The binder covers a surface made mostly of loops, with a few strand residues among them, on a ricin B lectin domain-containing protein from Mycena. The patch mixes aromatic and aliphatic side chains with polar and charged ones.

Target sequence: MQLISNLSAAVTAATFLRILDFSKQNGFDLANGGCTDLTPVQSFAVAPVLNQRWTMTGGPTVFNIVSTCNTFLTYPGAQSGAIALRSQATTRSTATNWTVSLVNPAVSTGPWTIIDAVTNTALTSWDRHPDSALPDAPITLEERNATDTRQQFWFATF

Starting binder: SYKVRFSDDDPGEEYDASDVDSMSLDEMRRVYNRLKKYKDKYGDDFVEYMSASAYSLYLALEKRLN

All structures and changes in binding described here come from computer prediction, and none has been measured experimentally.

In the starting design, the binder's loop residues D44 and V47 to M50 run past target R86, W126, R128, H129 and P138. Its third helix follows, placing A52, Y55 and L59 against target residues that include Q42, S87, Q88 and T140. This design is the initial running best, against which mutants are compared until one replaces it.

## E48Q

E48Q is predicted to be harmless but brings no gain, so it is not kept. In the binder's loop, E48 rests against target W126 and forms a backbone hydrogen bond with R128. The glutamine gives these up and leans on target H129, while binder D45 moves against W126. This exchange suggests that the negative charge is dispensable here.

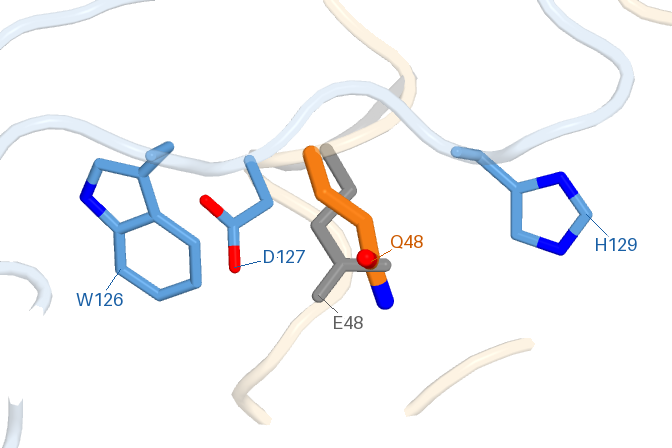
E48Q beside target W126, D127 and H129, with the old side chain in gray, the new one in orange and target residues in blue. In every panel, a dashed line is a polar contact in that particular model; the discussion ignores those that don't recur across predictions.

## S51Y

With S51Y, predicted binding is greatly reduced. The small loop serine only grazes target L134, D136 and P138, and the mutant cannot be placed reliably on the target. There is probably too little room for an aromatic ring.

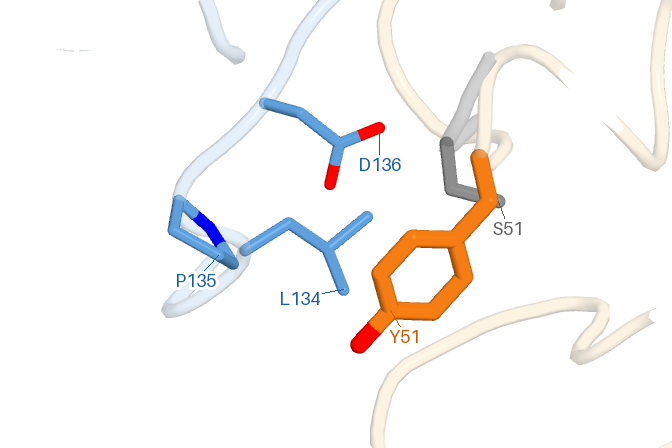
S51Y with target L134, P135 and D136.

## D8F

D8F is predicted to be very damaging. This binder loop aspartate makes no consistent contact with the target, yet its replacement leaves the binding mode uncertain. The contacts offer no explanation.

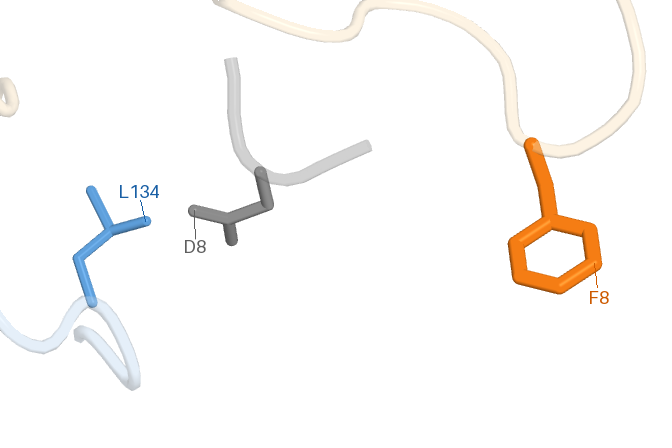
D8F overlaid on the earlier pose, near target L134.

## S51H

Predicted binding is weaker with S51H. Unlike the serine, the histidine hydrogen-bonds to target S132 and D136 and presses against L134. However, the binder shifts, making new contacts with target N32, P40 and P138 and losing the backbone hydrogen bond between its A52 and target Q88. The ring seems to fit only by displacing the binder.

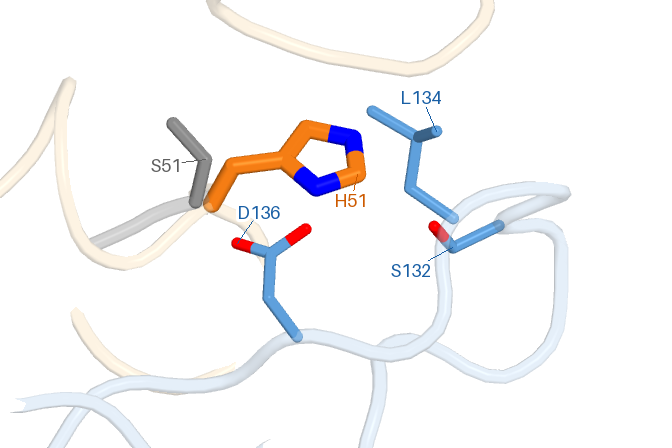
S51H with target S132, L134 and D136.

## E48D

E48D is predicted to be harmful. The shorter acid still touches target W126, but the backbone hydrogen bond to R128 disappears, as does that from binder A52 to target Q88. Since glutamine also loses the R128 bond without penalty, side-chain length may matter more than that bond or the charge.

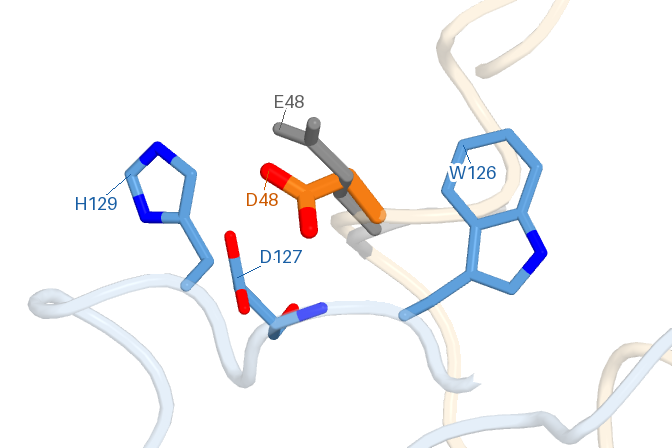
E48D with target W126, D127 and H129.

## A60Q

A60Q is predicted to be helpful and becomes the running best. The alanine, in the third helix, has no lasting target contact, whereas the longer glutamine just reaches target L38. Binder Y2 also settles against target P40, and binder S56 gains a backbone hydrogen bond with Q88. The benefit may lie in this overall seating more than in the glutamine's faint contact.

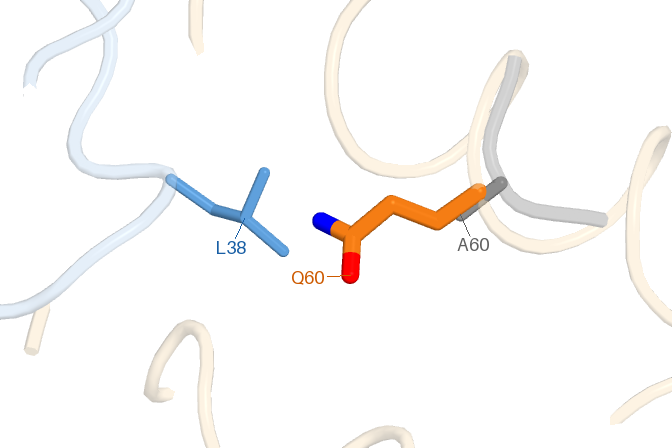
A60Q with target L38.

## S51K

Predicted binding is much weaker with S51K. The serine lies at the edge of contact with target R128, L134, D136 and P138, and lysine yields no dependable complex. Although it could in principle pair with D136, its length probably crowds this spot, as the rings appear to.

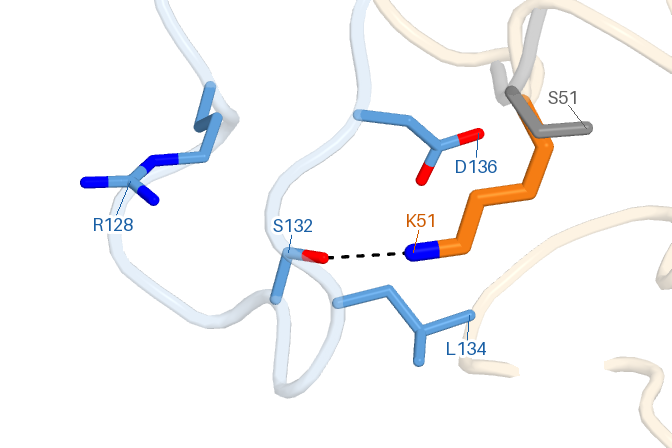
S51K with target R128, S132, L134 and D136.

## Y55E

Y55E is predicted to be severely harmful. This third-helix tyrosine lies against target Q88, P138 and T140 and hydrogen-bonds to the backbone of R86. With glutamate, the binder finds no convincing position. A flexible, charged group is presumably a poor substitute for a broad ring covering a proline and a threonine.

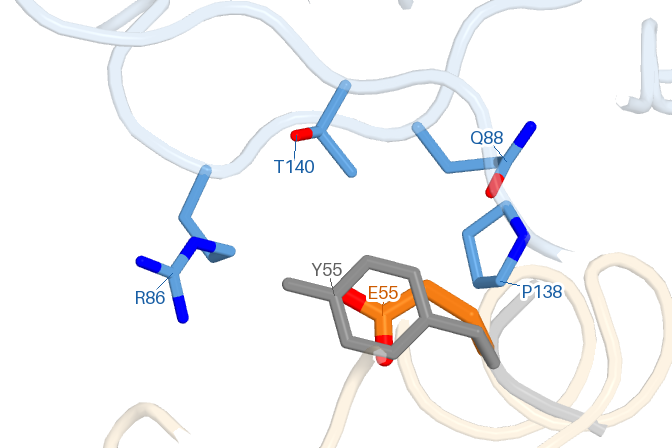
Y55E with target R86, Q88, P138 and T140.

## L59S

Predicted binding is improved by L59S, which joins A60Q in the running best. The helical leucine sits against target S87 and Q88, while serine only brushes these and R86. Binder Y55, S56 and Q60 now meet target R86, Q88 and P76, respectively, although binder D44, A52 and S56 lose backbone hydrogen bonds. A smaller side chain may let the helix settle closer to this polar stretch.

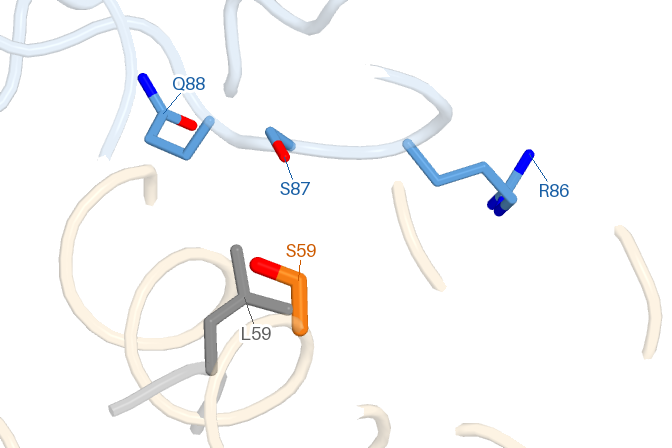
L59S with target R86, S87 and Q88.

## D8F with L59S and A60Q

In this background, D8F is again predicted to be highly damaging. The binder's D8 now touches target S132 and A133 and hydrogen-bonds to the backbone of A133 and L134. Phenylalanine cannot accept such bonds, which may be why no reliable complex emerges, though this does not account for the earlier result.

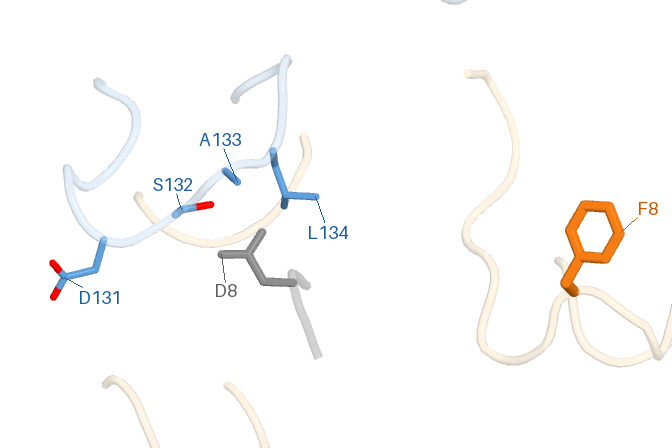
D8F overlaid on the earlier pose, with target D131, S132, A133 and L134.

## D8S

D8S leaves predicted binding far weaker. Serine is small and polar, yet it too gives no trustworthy placement, so bulk alone is an unlikely cause. The carboxylate itself may be needed, to grip the target backbone or to shape the binder's own loop.

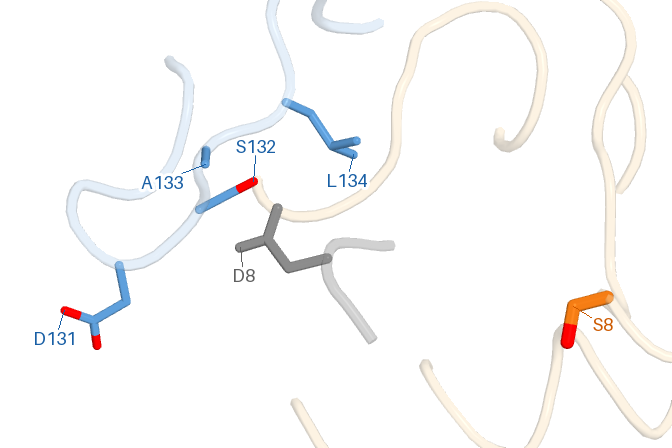
D8S overlaid on the earlier pose, with target D131, S132, A133 and L134.

## V47W and E48K

Together, V47W and E48K are predicted to be very harmful. In the binder's loop, valine contacts target W126 and P138, whereas tryptophan keeps W126 but trades P138 for R86. Lysine loses the glutamate's backbone hydrogen bonds with target R128 and H129 and brings a positive charge near R150. Bulk, repulsion or both could be responsible.

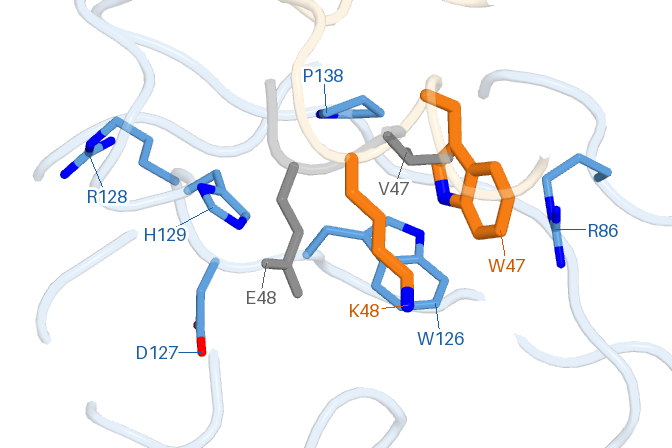
V47W and E48K with target R86, W126, D127, R128, H129 and P138.

## Y55F

Y55F is predicted to be tolerated, with no clear gain, and tyrosine is retained. Phenylalanine still covers target R86, P138 and T140 but loses the Q88 contact and the hydrogen bond to the R86 backbone, which binder S59 now supplies. The ring thus appears more important than the hydroxyl, at least with serine nearby.

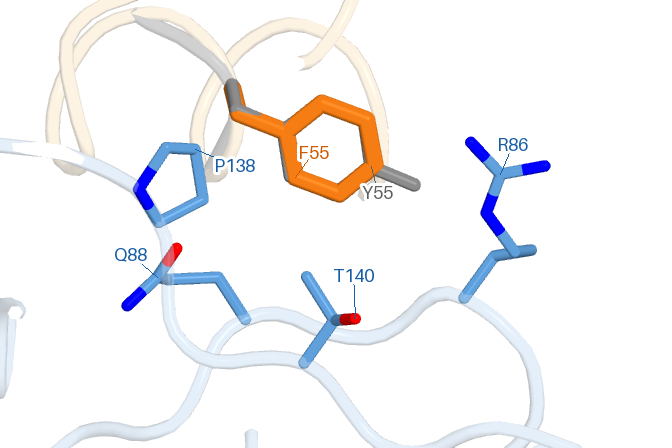
Y55F with target R86, Q88, P138 and T140.

## S51K with L59S and A60Q

S51K once more reduces predicted binding sharply. The serine still skims target R128, L134, D136 and P138, and lysine leaves the complex poorly defined. The altered helix has apparently made no extra room at this loop position.

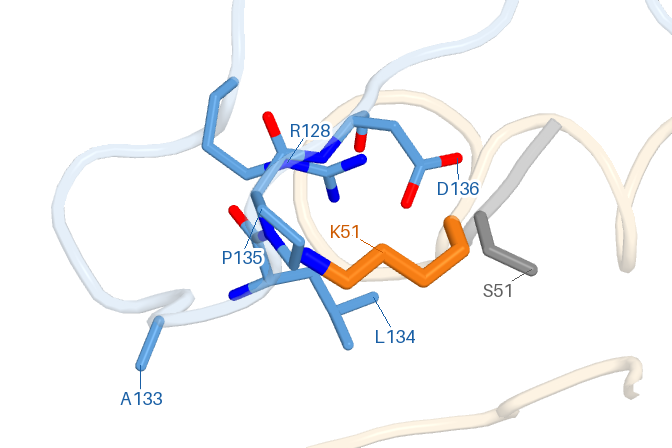
S51K overlaid on the earlier pose, with target R128, A133, L134, P135 and D136.

## Y49S and Y55H

Combining Y49S with Y55H is predicted to be very damaging. The loop residue Y49 both rests on and hydrogen-bonds to target H129, and serine probably cannot reach as far. Histidine offers a smaller, more polar ring where Y55 covers target P138 and T140. No credible binding mode remains, and the two effects cannot be separated.

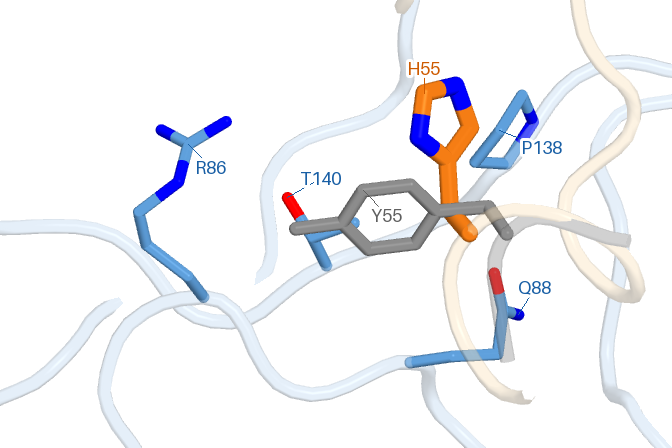
Y55H overlaid on the earlier pose, with target R86, Q88, P138 and T140.

## V47P

V47P is predicted to be advantageous and is carried forward. Proline meets target W126 and P138 just as valine does, and binder D44 regains its backbone hydrogen bond with target R86. Proline sits well against aromatic rings and restricts the backbone, so it may hold the loop in a suitable shape.

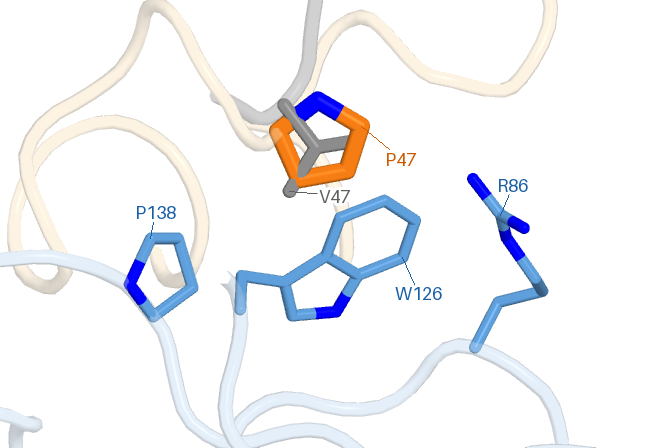
V47P with target R86, W126 and P138.

## Y2N and K63V

Predicted binding is stronger with Y2N and K63V, and both are kept. At the binder's N-terminus, Y2 has no stable target contact in the running best, whereas asparagine nestles against target A31 and N32, hydrogen-bonding to both. In the third helix, valine gives up the lysine's contact with target I83 and its hydrogen bonds to S87 and the L85 backbone. The new amide contacts are a plausible source of the gain, but neither substitution is tested alone.

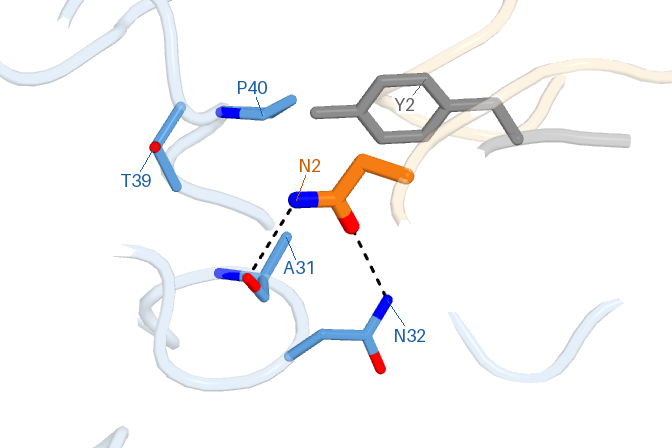
Y2N with target A31, N32, T39 and P40.

## The resulting design

The best design overall carries Y2N, V47P, L59S, A60Q and K63V. Its interface is modelled with confidence, and its predicted binding is much stronger than that of the starting design.

Final binder: SNKVRFSDDDPGEEYDASDVDSMSLDEMRRVYNRLKKYKDKYGDDFPEYMSASAYSLYSQLEVRLN

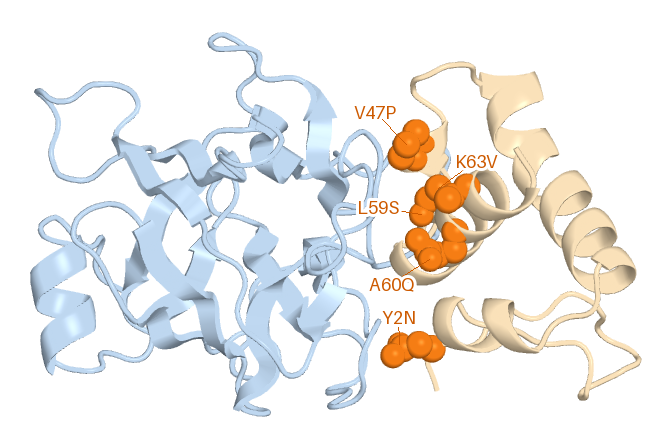
The final complex, with the target in pale blue, the binder in pale orange and side chains that differ from the start as orange spheres.

The predictions favor an interface carried by binder loop positions 47 to 50 and the third helix. Position 47 suits a compact residue, preferably proline, against target W126. Position 48 takes glutamate or glutamine, Y49 meets target H129, and the backbone of M50 bonds to target R128. Position 55 calls for tyrosine or phenylalanine over target P138 and T140. Further along, serine is preferred to leucine at 59 and glutamine to alanine at 60, while asparagine at 2 may add a hold on target A31 and N32.

The same predictions argue against enlarging S51, replacing D8, shortening E48 or putting an acid at 55. They also disfavor the pairs V47W with E48K and Y49S with Y55H.